Researcher: The target is a PAS domain-containing protein from Ochrophyta: MQTLQSAQRSFCITDPSLKDNPIVYASASFLSTTGYPLDEVIGKNCRFLQGPGTFPGTVAELAKGIAEGTDTTVTILNYKKDGTPFWNQLFVASLRDINKRVVNYVGVQIPVAGPLPKPGDEPVPFPAKEAKDAPKADGS

The starting binder is a nanobody: QLQLVESGGGLVQAGGSLRLSCTASGSYDLMGWFRQGPGKEREFVAYIIASTGSTYYADSVKGRFTISRDNAKNTLYLQMNSLKSEDTAVYYCAALGASPDELFVWGKGTRVTVSS

Predicted starting complex, target first:
């Protein structure tokens, strides 16, 4: 039991042949990372993880990659079931048959550190490296 | 360093069988096989989820190929039966990694040639 749990990647699998490309599998690490039980995840499109601080430009970038059938990586603000925001480095890969039809998507979630929004903040994308001239927090 | 090493490829007559192996240097929950035939794009063959034993197959191989895994040996298998000339390809083992620089880990591939 412990070995498989400790080696787990956070991922889900979706089925684009079903309406709105719902999740059909979620790893144990996906459930523990997001705080959602399986029965609240299966059948939903992954967008349920988005929330008020999620930057629309990043959502559009993700949607474009999926629509074009290209492997896509974004870092997107997601929300756990308890409302806690976290930065999710999301990789989406397509599994294609010989006719180039996507049979499944695999979404991999890697939580990453980054500045978290306060309530009421405008949505911003995951920050690029700091510019040299930008003000820095003094050691804090 | 995470690595995948495939073996078991070769020349086989149509209708024959071949078993591919992929030994992993680490533990992976999602592993699969892909293949690339001459002049074609790489295509999905099968995947297995080690924690549940769940498997999925491309329609072109369903009923003929069986993916399995020995978790103790970190080894993925593809049993290929009733082989057809269309199955001629380089077969790649793949696994879901954890590195931001390499989310999917790929082997170098093993060649399978099916002759009539």
């Amino acid at each position: 039991m412990q070995t498989l749990q400790s080696a787990q990647r956070s991922f889900c699998i979706t089925d684009p042949s079903l309406k709105d490309n719902p999740i059909v599998y979620a790893s144990a690490s996906f459930l523990s990372t997001t705080g959602y039980p399986l029965d609240e995840v299966i059948g939903k499109n992954c967008r349920f993880l988005q929330g008020p601080g999620t930057f629309p430009g990043t959502v559009a970038e993700l949607a474009k990659g999926i629509a074009e059938g290209t492997d896509t990586t974004v870092t997107i603000l997601n929300y756990k079931k308890d409302g806690t925001p976290f930065w999710n480095q999301l990789f989406v890969a397509s599994l294609r048959d010989i006719n180039k039809r996507v049979v499944n998507y695999v979404g991999v979630q890697i939580p990453v550190a980054g500045p978290l929004p306060k309530p009421g903040d405008e949505p911003v994308p995951f920050p690029a490296k700091e510019a040299k001239d930008a003000p820095k927090a003094d050691g804090s | 360093q995470l690595q995948l090493v495939e073996s078991g490829g070769g020349l086989v007559q149509a209708g024959g069988s071949l078993r591919l192996s992929c030994t992993a240097s680490g533990s992976y929950d999602l592993m699969g096989w892909f293949r690339q035939g001459p002049g074609k794009e790489r295509e999905f063959v099968a995947y297995i989820i080690a924690s549940t034993g769940s498997t999925y197959y491309a329609d072109s191989v369903k009923g003929r190929f069986t993916i399995s895994r020995d978790n103790a040996k970190n080894t993925l298998y593809l049993q290929m039966n009733s082989l057809k000339s269309e199955d001629t390809a380089v077969y790649y083992c793949a696994a879901l990694g954890a590195s931001p620089d390499e989310l999917f880990v790929w082997g170098k591939g093993t060649r399978v040639t099916v002759s009539s």

Where do they meet?

Modeller: The nanobody covers a largely hydrophobic patch of target strands, including Phe11, Ile13, Tyr25, Phe91, Leu95, Val106 and Val108, bordered by loops carrying Arg9 and Lys100. Both chains are numbered sequentially, without antibody numbering. Every structure and binding outcome here is computed rather than measured.

Researcher: Binder Leu103 rests against target Phe91. Is Leu103→Ala worth synthesizing for tighter binding?

Modeller: Probably not; predicted binding is about the same, so the baseline stays. Alanine still reaches target Phe91, suggesting that a long side chain is unnecessary here.

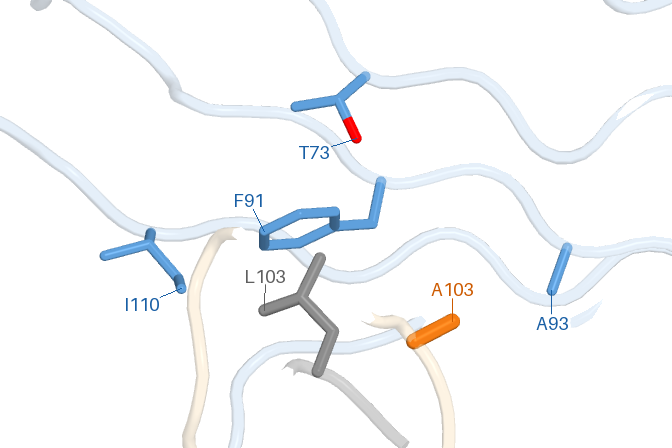
Leu103→Ala beside target Phe91, Ala93 and Ile110, with the old side chain gray, the new one orange and target residues blue. Only one of the repeated predictions is pictured each time, with dashes for its possible hydrogen bonds; the discussion ignores those that don't recur across predictions.

Researcher: I'm thinking about Ile49→Glu, where isoleucine touches target Phe11 and Tyr25. Worth it?

Modeller: Probably not; binding is predicted to fall sharply. No reliable pose emerges, plausibly because burying a charge against aromatic rings is costly.

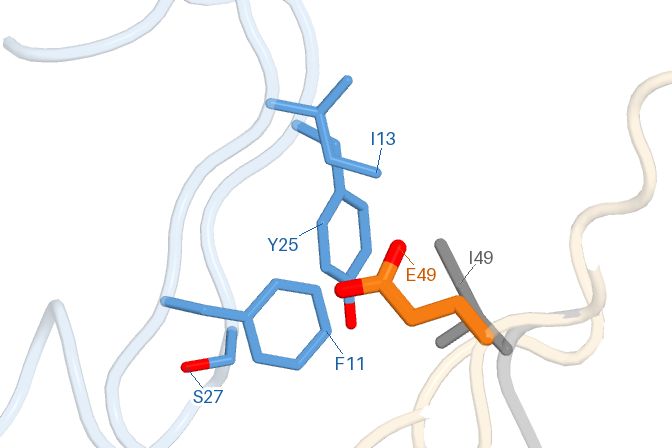
Ile49→Glu, overlaid on the baseline pose, with target Phe11, Ile13 and Tyr25.

Researcher: Would binding suffer with Ile49→Tyr + Leu103→Met? The isoleucine meets target Phe11 and Tyr25, the leucine target Phe91.

Modeller: Yes, predicted binding suffers badly, and the binder cannot be placed with confidence. Tyrosine may be too bulky, though this mutant doesn't separate the two effects.

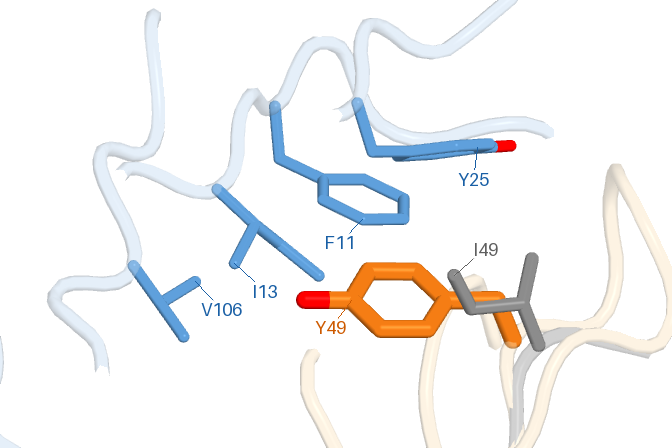
Ile49→Tyr, overlaid on the baseline pose, with target Phe11, Ile13, Tyr25 and Val106.

Researcher: Should I welcome or worry about Ile49→Phe alone, at that same contact with target Phe11 and Tyr25?

Modeller: Worry; binding is predicted to worsen greatly, with no dependable pose. Hydrophobicity alone seems insufficient, and the spot probably suits isoleucine's compact, branched shape.

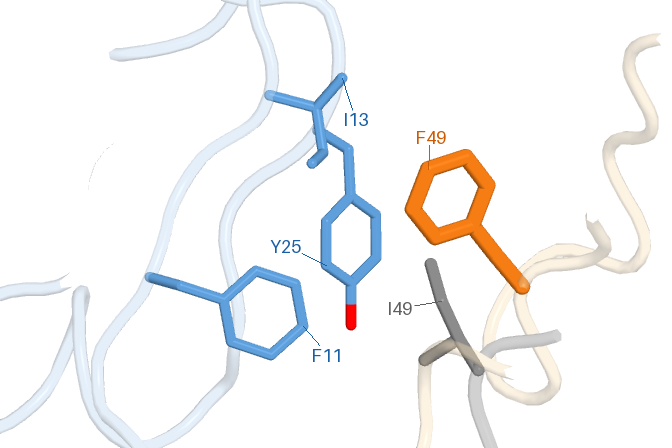
Ile49→Phe with target Phe11, Ile13 and Tyr25.

Researcher: Binder Pro100 grazes target Gln89, and binder Leu103 meets target Phe91. With Pro100→Gly + Leu103→Pro, do we lose affinity?

Modeller: No, predicted affinity rises, and this becomes the baseline. The glycine brushes target Ile110, while the new proline keeps the contact with target Phe91. Relocating the loop's rigid point may help it settle, but neither mutation can be credited alone.

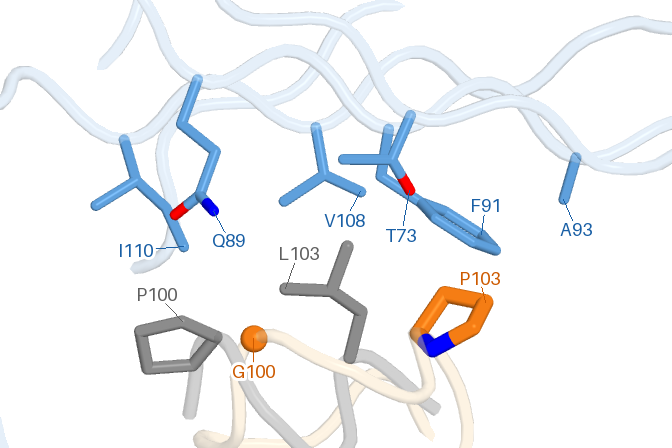
Pro100→Gly + Leu103→Pro with target Gln89, Phe91, Val108 and Ile110.

Researcher: Binder Tyr56 lies against target Val103. Should Tyr56→Phe go into affinity maturation?

Modeller: Yes; it boosts modelled binding and joins the baseline. The ring still meets target Val103, and binder Pro103 gains contact with target Val108. Dropping the hydroxyl may suit the ring's nonpolar neighbour.

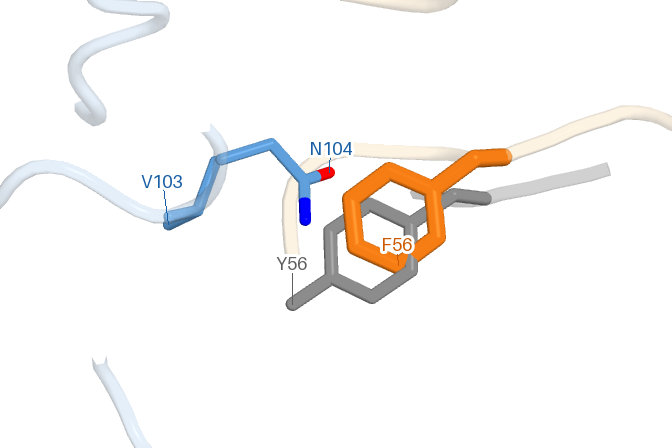
Tyr56→Phe with target Val103 and Asn104.

Researcher: Is Leu96→Ile + Pro103→Leu worth synthesizing? Binder Leu96 touches target Arg9, Phe11 and Val108, and the proline target Phe91 and Val108.

Modeller: No, it is predicted to bind far worse. The pose shifts: isoleucine only skims target Val106, the new leucine meets target Ala93 and Val108, and binder Phe104 leaves target Val106. Since leucine is tolerated at 103 in the starting design, I suspect branching near the backbone at 96, though that isn't isolated.

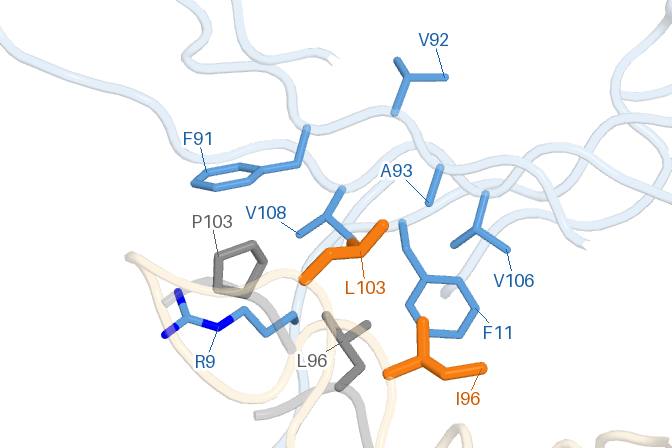
Leu96→Ile + Pro103→Leu with target Phe11, Phe91, Ala93, Val106 and Val108.

Researcher: Binder Ser99 makes a backbone hydrogen bond to target Arg9. Is Ser99→Thr worth it?

Modeller: Not for binding; little change is expected, so serine stays. Threonine has no consistent target contact, while binder Asp29 gains one with target Phe11, perhaps offsetting the loss.

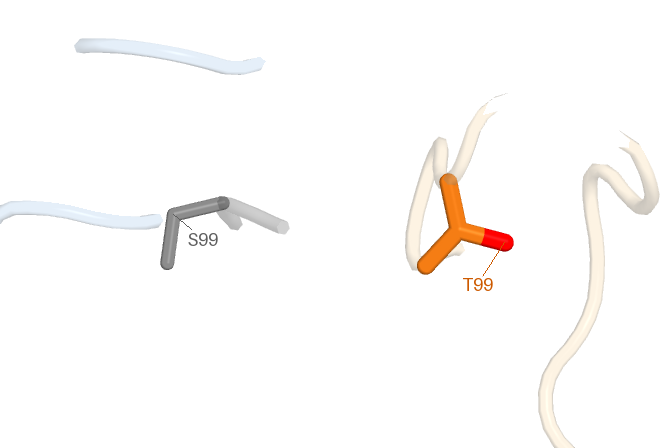
Ser99→Thr, with the old binder overlaid on the new pose and no target residue near enough to draw.

Researcher: Would binding suffer with Leu30→Phe + Leu96→Gly? The first leucine contacts target Phe11 and Val106, the second target Arg9, Phe11 and Val108.

Modeller: Yes, severely in the predictions, which yield no trustworthy pose. The added ring may crowd target Phe11, glycine may leave a cavity beside it, or both.

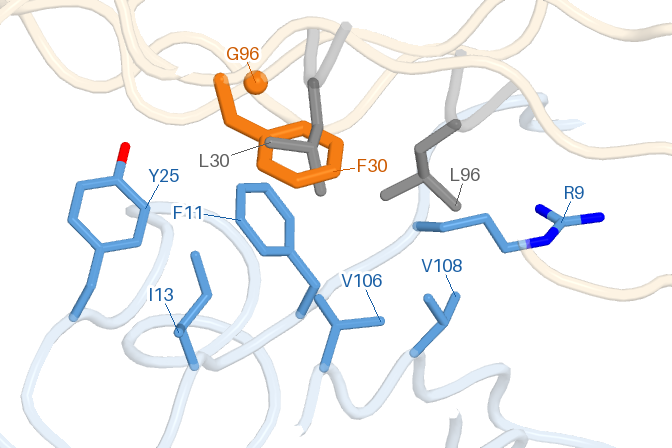
Leu30→Phe + Leu96→Gly with target Arg9, Phe11, Val106 and Val108.

Researcher: Should I welcome or worry about Tyr47→Arg + Glu102→Asp? The tyrosine covers target Ile13 and Leu95; the glutamate has no stable target contact.

Modeller: Worry; predicted binding is much weaker. Arginine merely grazes target Ile13 and Asn104, and aspartate target Phe91. Trading a ring for a charge over hydrophobic residues is the likelier cause, although aspartate may contribute.

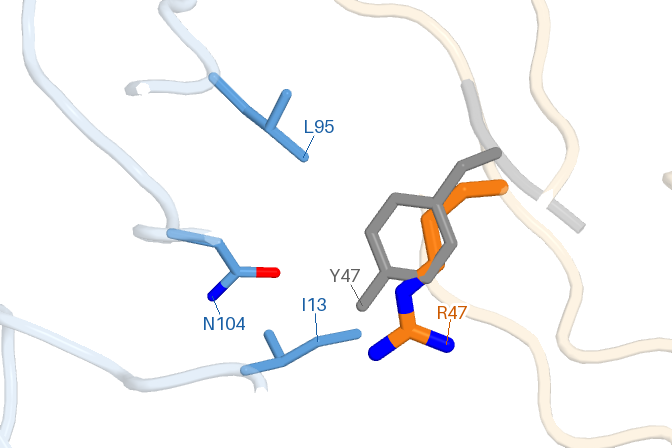
Tyr47→Arg with target Ile13, Leu95 and Asn104.

Researcher: Do we lose affinity with Leu96→Trp + Phe104→Trp? The leucine touches target Arg9, Phe11 and Val108, the phenylalanine target Phe91, Ala93 and Val106.

Modeller: Yes, computed affinity falls steeply, and the binder's placement is uncertain. Two tryptophans probably overfill the space against the strands, though either alone might be responsible.

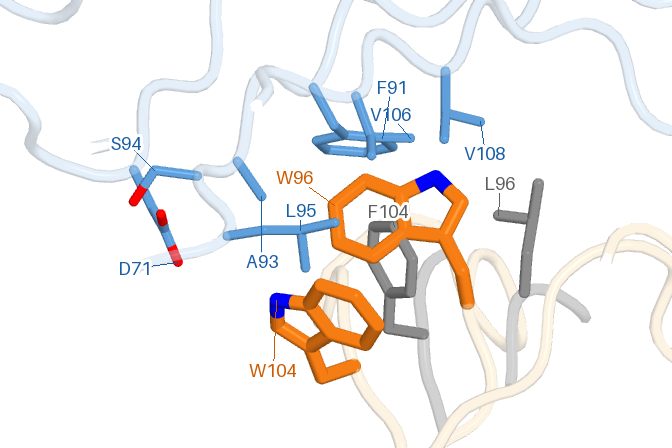
Leu96→Trp + Phe104→Trp with target Phe91, Ala93, Val106 and Val108.

Researcher: Binder Gly97 forms a backbone hydrogen bond with target Arg9. Should Gly97→Pro go into affinity maturation?

Modeller: Yes; predicted binding improves greatly, making this the baseline. The bond persists, and binder Asp29 gains contacts with target Gln8 and Arg9, including a hydrogen bond to the latter's backbone. Binder Pro103 and Phe104 lose target Val108 and Ala93, respectively. Proline restricts the backbone and may hold the loop in a shape that fits.

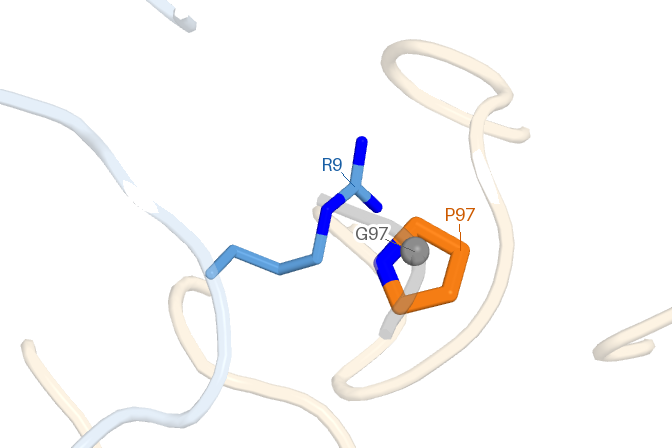
Gly97→Pro with target Arg9.

Researcher: Binder Asp29 now touches target Ala7, Gln8, Arg9 and Phe11, hydrogen bonding to the Gln8 and Arg9 backbone. Binder Glu102 has a backbone hydrogen bond to target Arg9. Is Asp29→Thr + Glu102→Asn worth synthesizing?

Modeller: No, far weaker binding is expected, with no convincing pose. Threonine may not reproduce aspartate's hydrogen bonds, and two negative charges vanish near an arginine, but the effects aren't separated.

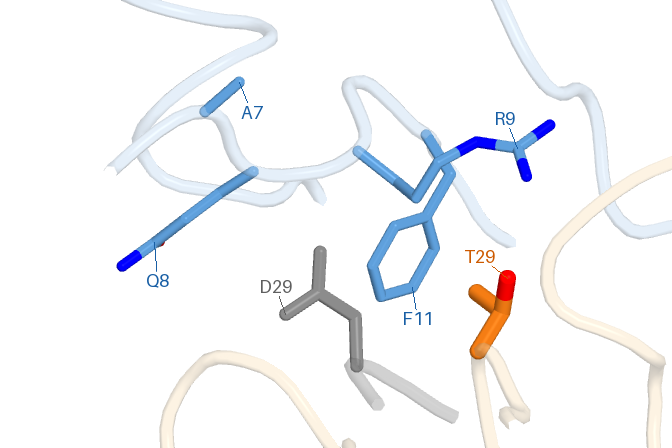
Asp29→Thr with target Ala7, Gln8, Arg9 and Phe11.

Researcher: I'm thinking about Gly100→Ile, where glycine now makes a backbone hydrogen bond to target Arg9. Worth it?

Modeller: Probably not; modelled binding drops sharply. Isoleucine only brushes that arginine and the pose moves, separating binder Leu30 from target Phe11 and breaking the salt bridge from binder Glu41 to target Arg96. The loop may need a bend that glycine adopts more easily.

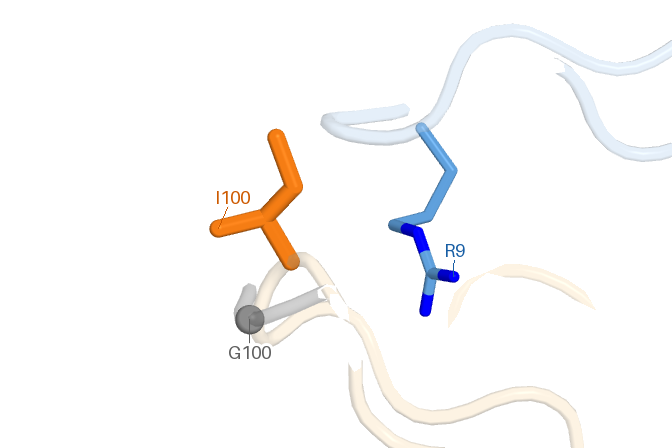
Gly100→Ile with target Arg9.

Researcher: Would binding suffer with Asp29→Asn alone, where aspartate bonds to the backbone of target Gln8 and Arg9?

Modeller: Yes, a large loss is predicted, and no pose is reliable. Asparagine is similar in size but neutral, and swaps an acceptor oxygen for a donor group, so the carboxylate itself probably matters.

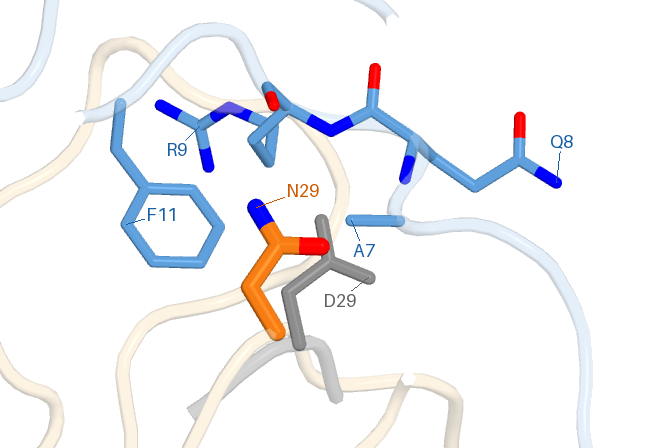
Asp29→Asn, overlaid on the baseline pose, with target Ala7, Gln8, Arg9 and Phe11.

Researcher: Binder Pro97 has its backbone hydrogen bond to target Arg9. Should I welcome or worry about Pro97→Trp?

Modeller: Worry; predicted binding is far worse. Tryptophan keeps the bond and leans on that arginine, but the binder shifts: its Asp29 loses target Arg9, and its Glu41 loses target Arg96. Extra contact apparently cannot replace the loop shape that proline supports.

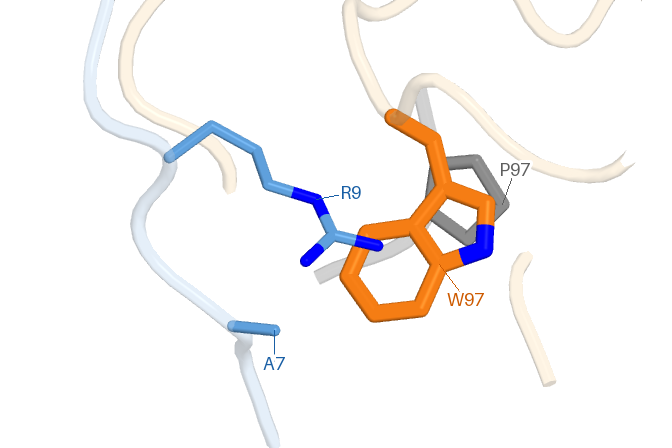
Pro97→Trp with target Ala7 and Arg9.

Researcher: Which design comes out best?

Modeller: The one carrying Tyr56→Phe + Gly97→Pro + Pro100→Gly + Leu103→Pro. It is predicted to bind far better than the start, with a confidently modelled interface: QLQLVESGGGLVQAGGSLRLSCTASGSYDLMGWFRQGPGKEREFVAYIIASTGSTFYADSVKGRFTISRDNAKNTLYLQMNSLKSEDTAVYYCAALPASGDEPFVWGKGTRVTVSS

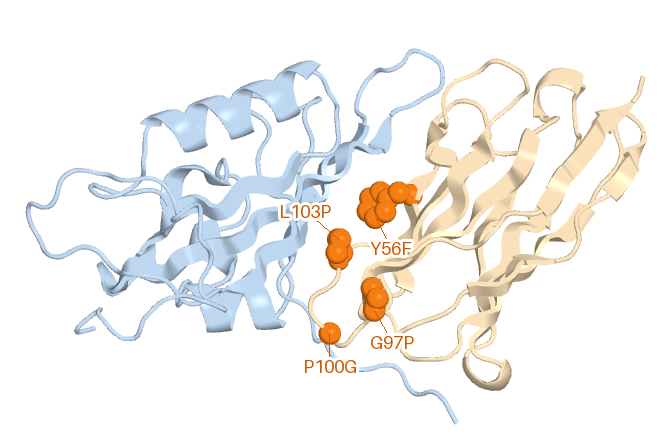
The final complex, with the target pale blue, the binder pale orange and side chains that differ from the start as orange spheres.

Researcher: What does this target want from a binder?

Modeller: The predictions favor closely fitting hydrophobic side chains over the strands. Binder Leu30 and Leu96 flank target Phe11, binder Ile49 meets target Ile13 and Tyr25, and binder Phe104 meets target Phe91 and Val106. The rings of binder Phe34, Phe44 and Tyr47 surround target Leu95. Of these positions, only 49 is tested alone.

Along the target loop at Gln8 and Arg9, they favor aspartate at binder position 29 and backbone hydrogen bonds from a binder loop with rigid Pro97 and flexible Gly100. Binder position 103 seems more forgiving. Phenylalanine is preferred to tyrosine at 56, although the final model shows no steady contact there to explain it.

They argue against putting charge or larger rings into the hydrophobic core, neutralizing binder Asp29, or adding bulk at binder positions 97 and 100.